# Swapping side chains in an antibody against a Bradyrhizobium DUF6894 protein

A tyrosine sits on a strand of the DUF6894 domain-containing protein from Bradyrhizobium, with acidic residues a few steps away in either direction. That strand, its flanking loops and a nearby helix make up most of the site for the antibody Fv examined here.

Target sequence: MVRYFFDIRDDTGLYADEEGLEFQTQREAEIEATQTLSGLARDLAAHEDRTDVAIEVRTDAGRVFQAALIFEPPTTKE

Starting design: VH: QVQLVQSGAEVKKPGASVKVSCKASGYTFTSSDLHWVRQAPGQGLEWMGRIDPENGETKYAPRLQDRVTMTRDTSTSTVYMELSSLRSEDTAVYYCARLSGPVLPSSDAMDYWGQGTTVTVSS VL: DVVMTQSPLSLPVTLGQPASISCKSSQSFDLEYRLSAFNWFQQRPGQSPRRLIYKGSTRDSGVPDRFSGSGSGTDFTLKISRVEAEDVGVYYCMQQLKAPLTFGQGTRLEIK

Every structure and outcome below is computed, by predicting the complex and rating its interface, and none has been confirmed by experiment. Numbering runs sequentially along each chain. Antibody residues are marked VH or VL, and unmarked residues belong to the target.

At the start, the long CDR-H3 loop lies across Y15 and I8 and extends to the acidic run of D17, E18 and E19. CDR-H1 hydrogen bonds to the backbone of L14, CDR-H2 forms salt bridges with R9, D11 and R63, and CDR-L1 rests on the helix around D43 and H47. Each variant makes one swap in the working design, meaning the best so far, and is compared with it.

Variant 1. VH P105S leaves the modelled interface about the same. The proline in CDR-H3 rests against E32 and T36 on the helix, whereas serine finds no lasting partner, and neighbouring VH S106 comes away from L21. These contacts appear dispensable, but with nothing gained, the proline stays.

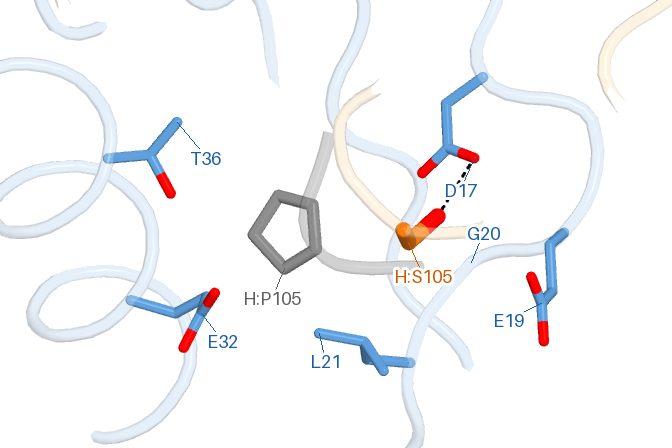
VH P105S with the old side chain in gray, the new one in orange, and target residues including L21, E32 and T36 in blue. In every panel, a dashed line is a polar contact in that particular model; the discussion ignores those that don't recur across predictions.

Variant 2. With VL L31R, the modelled interface holds steady. Arginine in CDR-L1 keeps the leucine's contact with D43 and also reaches A46, while VH S32 picks up A16. No salt bridge with D43 appears, which may be why the added charge brings no benefit. The swap is not kept.

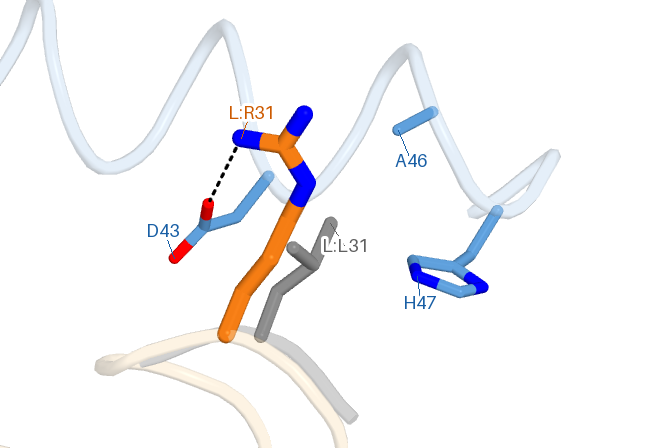
VL L31R beside target residues D43, A46 and H47.

Variant 3. VH S106N makes little difference to the modelled interface. Serine hydrogen bonds to D17 and lies against G20 and L21, while asparagine only grazes E19. Elsewhere, VH P102 loses I8, VH A109 loses E18, and VH R50 comes close to the similarly charged R9. The contacts do not explain why this costs so little. Serine remains.

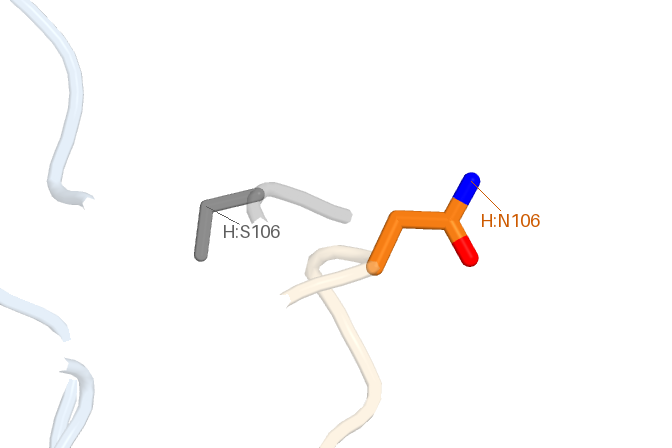
VH S106N with the old binder laid onto the new pose and no target residue near enough to draw.

Variant 4. After VL R34H, the modelled interface is essentially unchanged. Histidine still touches H47 but gives up the arginine's salt bridge with D49, and VL Y33 loses its hold on D43. New packing of VH L104 against T36 and L40 may offset those losses. The working design keeps arginine.

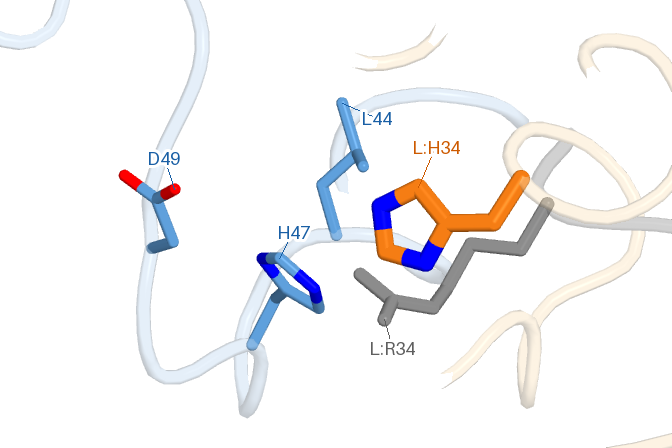
VL R34H with target residues L44, H47 and D49.

Variant 5. VH S107T has no clear effect on the modelled interface. Serine touches E19 and hydrogen bonds to it, while threonine, with its extra methyl group, leans on D17 instead. This looks like an even trade along the acidic loop, and it is not carried forward.

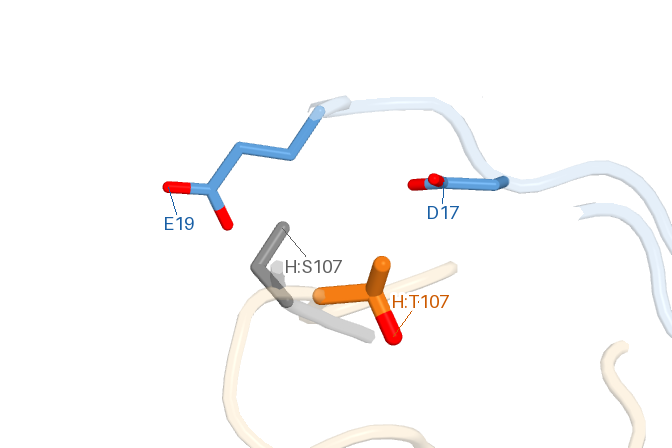
VH S107T near target residues D17 and E19.

Variant 6. With VL D30H, the modelled interface deteriorates. The aspartate in CDR-L1 hydrogen bonds to H47, and a carboxylate plausibly suits that partner better than a second histidine does. The variant cannot be placed on the target with confidence, so its new contacts are unknown. Aspartate stays.

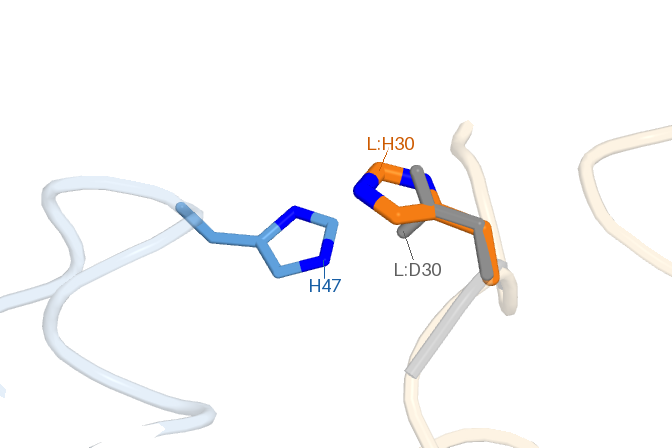
VL D30H and target residue H47.

Variant 7. VH S31V improves the modelled interface. Serine at this CDR-H1 position only brushes D7, L14, Y15, A16 and R58, whereas valine settles against A16 and R58. Its branched hydrocarbon probably suits the alanine methyl group and the nonpolar stem of the arginine. Further off, VH L104 gains contact with T36, and the backbone of VH M110 hydrogen bonds to E18. This variant becomes the working design.

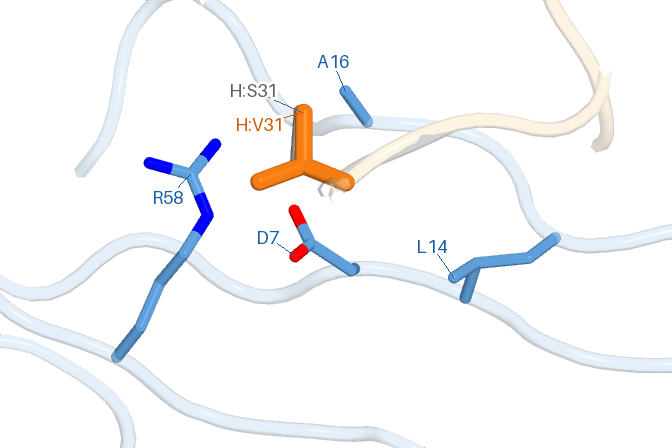
VH S31V among target residues D7, L14, A16 and R58.

Variant 8. VH D33R makes the modelled interface deteriorate sharply. The aspartate sits against G13 and L14, bonding to the L14 backbone through both its own backbone and its side chain. Arginine is much longer and oppositely charged, so it probably cannot reproduce that close fit. The prediction yields no reliable arrangement of the complex, and the swap is dropped.

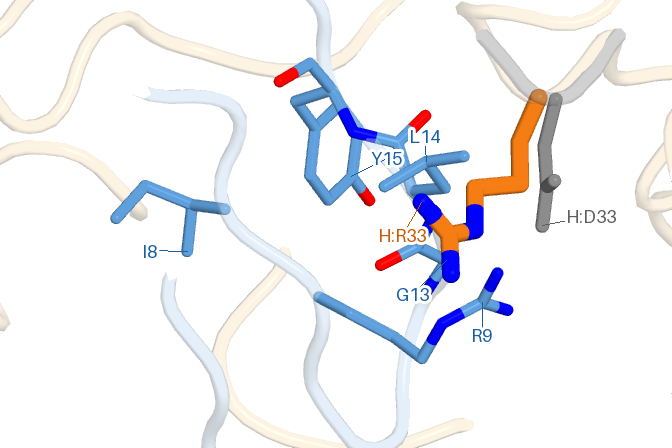
VH D33R laid onto the earlier design's pose, with target residues I8, R9, G13, L14 and Y15.

Variant 9. With VH G101F, the modelled interface deteriorates. Glycine in CDR-H3 hardly reaches Y15, while phenylalanine packs against it and makes a main-chain hydrogen bond with A16. However, the antibody shifts: VH V31 loses A16, VH S32 loses its bond to L14, and VH D33 leaves G13. Although VH D33 gains a salt bridge with R9, like charges meet where VH R50 nears R9 and VH D52 nears E56. The ring seems to fit only at the expense of CDR-H1, and it is not kept.

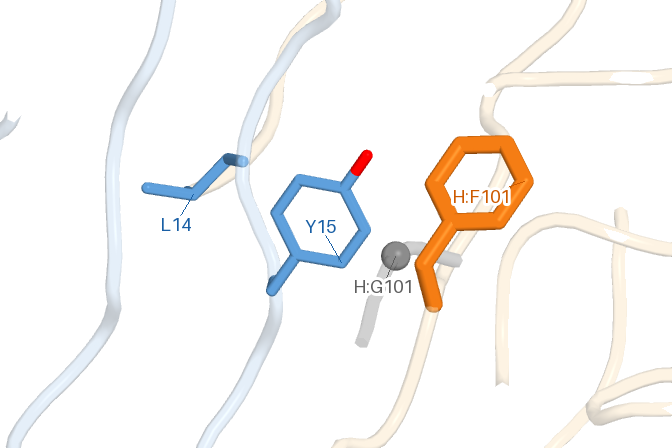
VH G101F beside target residues L14 and Y15, with the old binder laid onto the new pose.

Variant 10. VH P102L causes the modelled interface to deteriorate. Proline lies against I8 and Y15, but leucine merely skims I8, and VH L104 loses that residue too. CDR-L1 gains contacts with G39 and D43 while losing the hydrogen bonds from VL D30 to H47 and from VL Y33 to D10. The rigid proline may hold CDR-H3 in a shape its neighbours depend on. It stays in place.

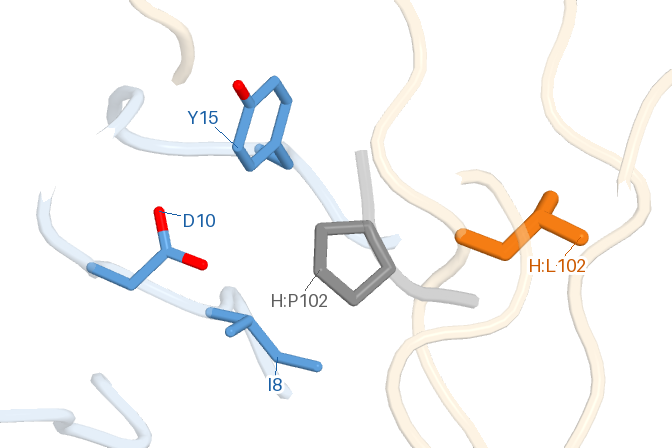
VH P102L with target residues I8, D10 and Y15.

Variant 11. After VH D33V, the modelled interface deteriorates greatly. Valine is close to aspartate in size, but its side chain cannot hydrogen bond to the L14 backbone. No trustworthy pose emerges to show new contacts, though the result suggests that compactness alone is not enough here. The swap is discarded.

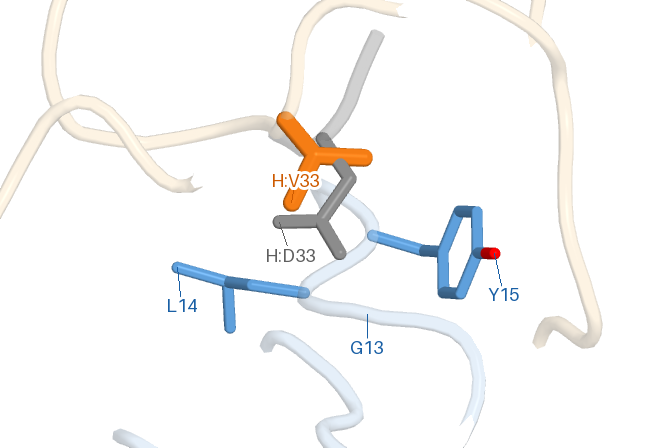
VH D33V next to target residues G13, L14 and Y15.

Variant 12. With VH D33Y, the modelled interface deteriorates severely. Tyrosine can form hydrogen bonds, but its hydroxyl lies at the far end of a bulky ring, and the antibody's placement is again uncertain. Taken together, the arginine, valine and tyrosine results suggest that the spot beside G13 and L14 calls for a short hydrogen bond acceptor. Aspartate is retained.

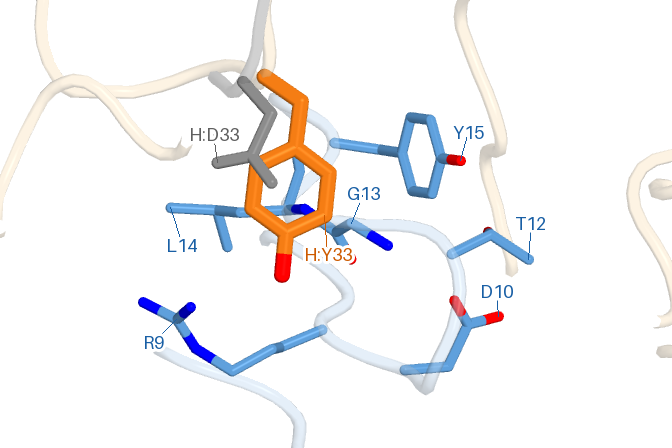
VH D33Y laid onto the earlier design's pose, with target residues including R9, G13, L14 and Y15.

Variant 13. With VH D108T, the modelled interface improves. Aspartate makes only glancing contact with E19, whereas threonine hydrogen bonds to it through the backbone. Removing a negative charge probably lets this part of CDR-H3 sit more comfortably against the acidic loop. The swap joins VH S31V in the working design.

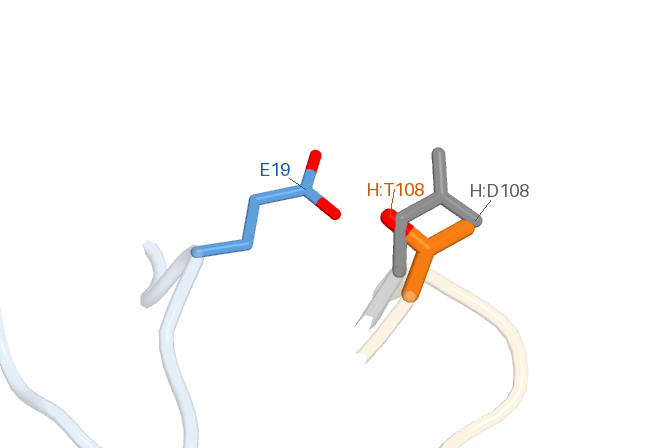
VH D108T and target residue E19.

Variant 14. VH V31Y leaves the modelled interface roughly level. Tyrosine keeps the contact with R58 and exchanges A16 for R63, which also gains a hydrogen bond to the backbone of VH T30. The ring appears to find different but comparable packing, so the working design keeps valine.

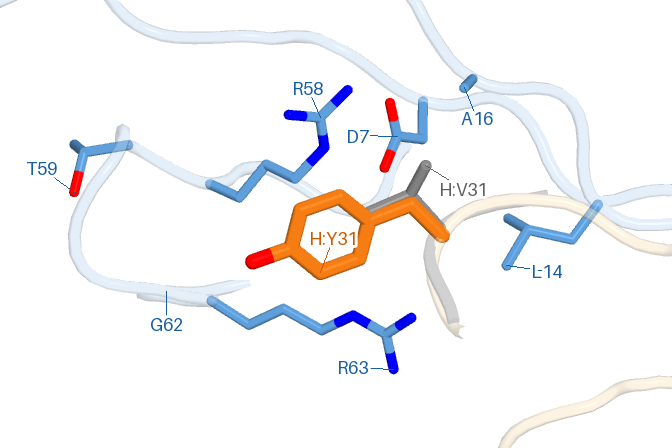
VH V31Y among target residues including A16, R58 and R63.

Variant 15. After VH S106Y, the modelled interface is much as before. In the working design, serine now touches only L21. Tyrosine spreads over D17, G20 and L21 and hydrogen bonds to D17. Since neither these extra contacts nor the sparse ones of asparagine change the outcome, the position seems to contribute little. Serine stays.

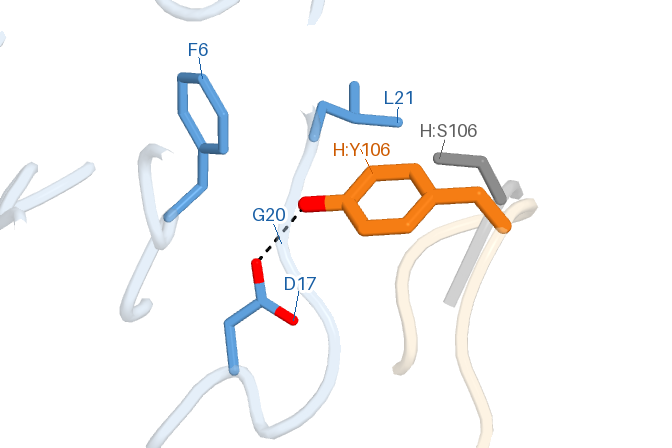
VH S106Y with target residues F6, D17, G20 and L21.

Variant 16. VH V31S restores the starting residue, and the modelled interface deteriorates. Serine still meets R58 but no longer packs against A16. Tyrosine also gives up A16 without penalty, so that contact alone is unlikely to be the reason. More probably, the position needs enough side chain to cover something beyond R58, whether A16 or R63. Valine is kept.

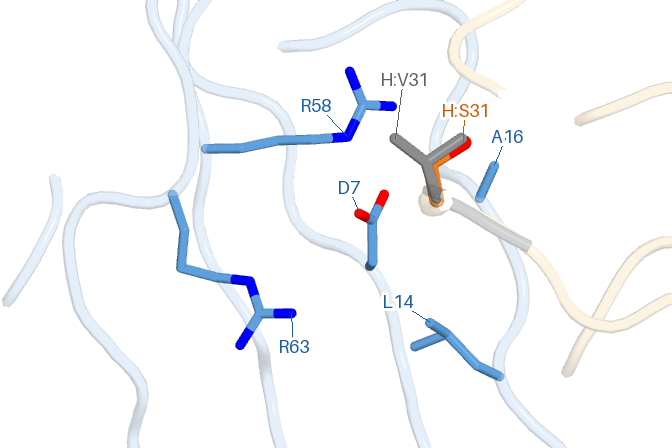
VH V31S near target residues D7, L14, A16, R58 and R63.

Variant 17. With VH L99I, the modelled interface deteriorates. Both side chains make only marginal contact with Y15, so the contacts offer no explanation. Isoleucine branches closer to the backbone and might disturb the base of CDR-H3, but that is conjecture. Leucine remains.

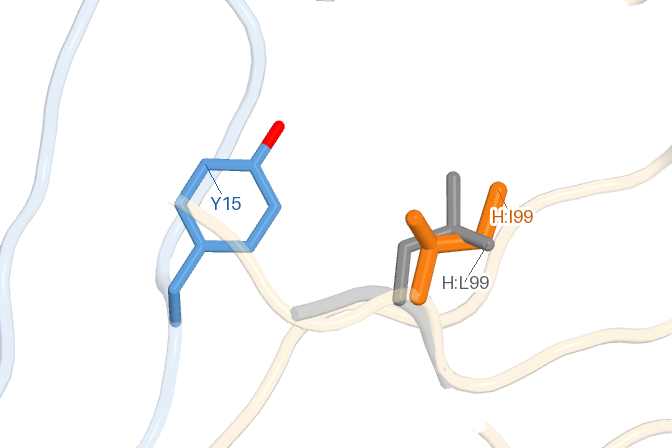
VH L99I beside target residue Y15.

Variant 18. VH G101R improves the modelled interface by a wide margin. Where glycine scarcely meets Y15, arginine lies along I8 and Y15 and forms a salt bridge with D10. Packing also appears between VH L99 and Y15, VH V103 and I8, and VL Y33 and T51, although VH P102 loses I8 and VL A99 loses its backbone bond to D11. Phenylalanine reaches Y15 too, so arginine's advantage probably comes from its flexible stem and charged tip. The swap enters the working design.

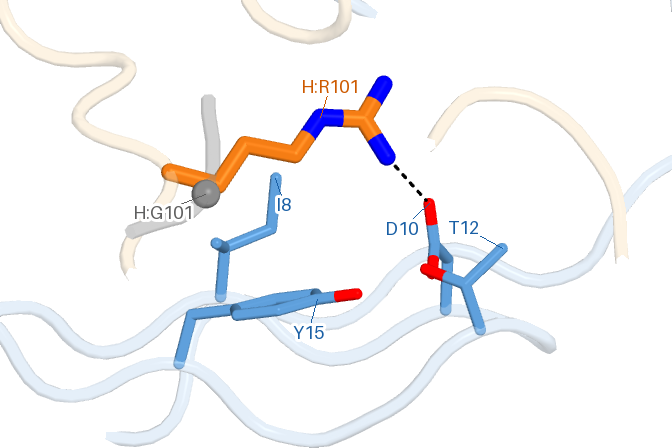
VH G101R with target residues I8, D10, T12 and Y15.

The best design of the series is variant 18, which combines VH S31V, VH D108T and VH G101R with an unchanged VL. Its modelled interface is far better than that of the starting design and is predicted with confidence.

Final design: VH: QVQLVQSGAEVKKPGASVKVSCKASGYTFTVSDLHWVRQAPGQGLEWMGRIDPENGETKYAPRLQDRVTMTRDTSTSTVYMELSSLRSEDTAVYYCARLSRPVLPSSTAMDYWGQGTTVTVSS VL: DVVMTQSPLSLPVTLGQPASISCKSSQSFDLEYRLSAFNWFQQRPGQSPRRLIYKGSTRDSGVPDRFSGSGSGTDFTLKISRVEAEDVGVYYCMQQLKAPLTFGQGTRLEIK

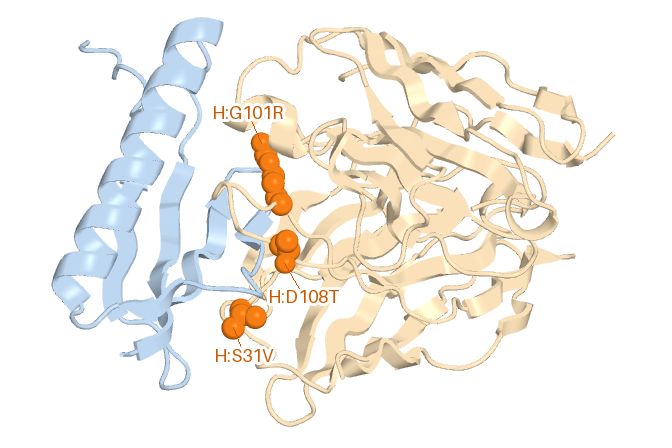
The whole final complex, with the target in pale blue, the binder in pale orange and the side chains that differ from the start as orange spheres.

What does this target want from a binder? The predictions favor a close fit around L14 and Y15. That means aspartate at VH 33 to hydrogen bond with the L14 backbone, and arginine at VH 101 to cover I8 and Y15 while pairing with D10. Around this core, they favor a side chain with nonpolar surface at VH 31, either valine or tyrosine, against R58. They also prefer neutral threonine to aspartate at VH 108 beside E19, and aspartate to histidine at VL 30 facing H47.

The predictions argue most strongly against replacing VH D33, whether with a basic, branched or aromatic residue. They also disfavor serine at VH 31, phenylalanine at VH 101, and the seemingly mild swaps VH L99I and VH P102L. VH 105 to 107, VL 31 and VL 34 tolerate the swaps tried without benefiting from them. On this surface, extra contact is not enough by itself: the favored side chains match the local charge and shape while leaving the hydrogen bonds to L14 intact.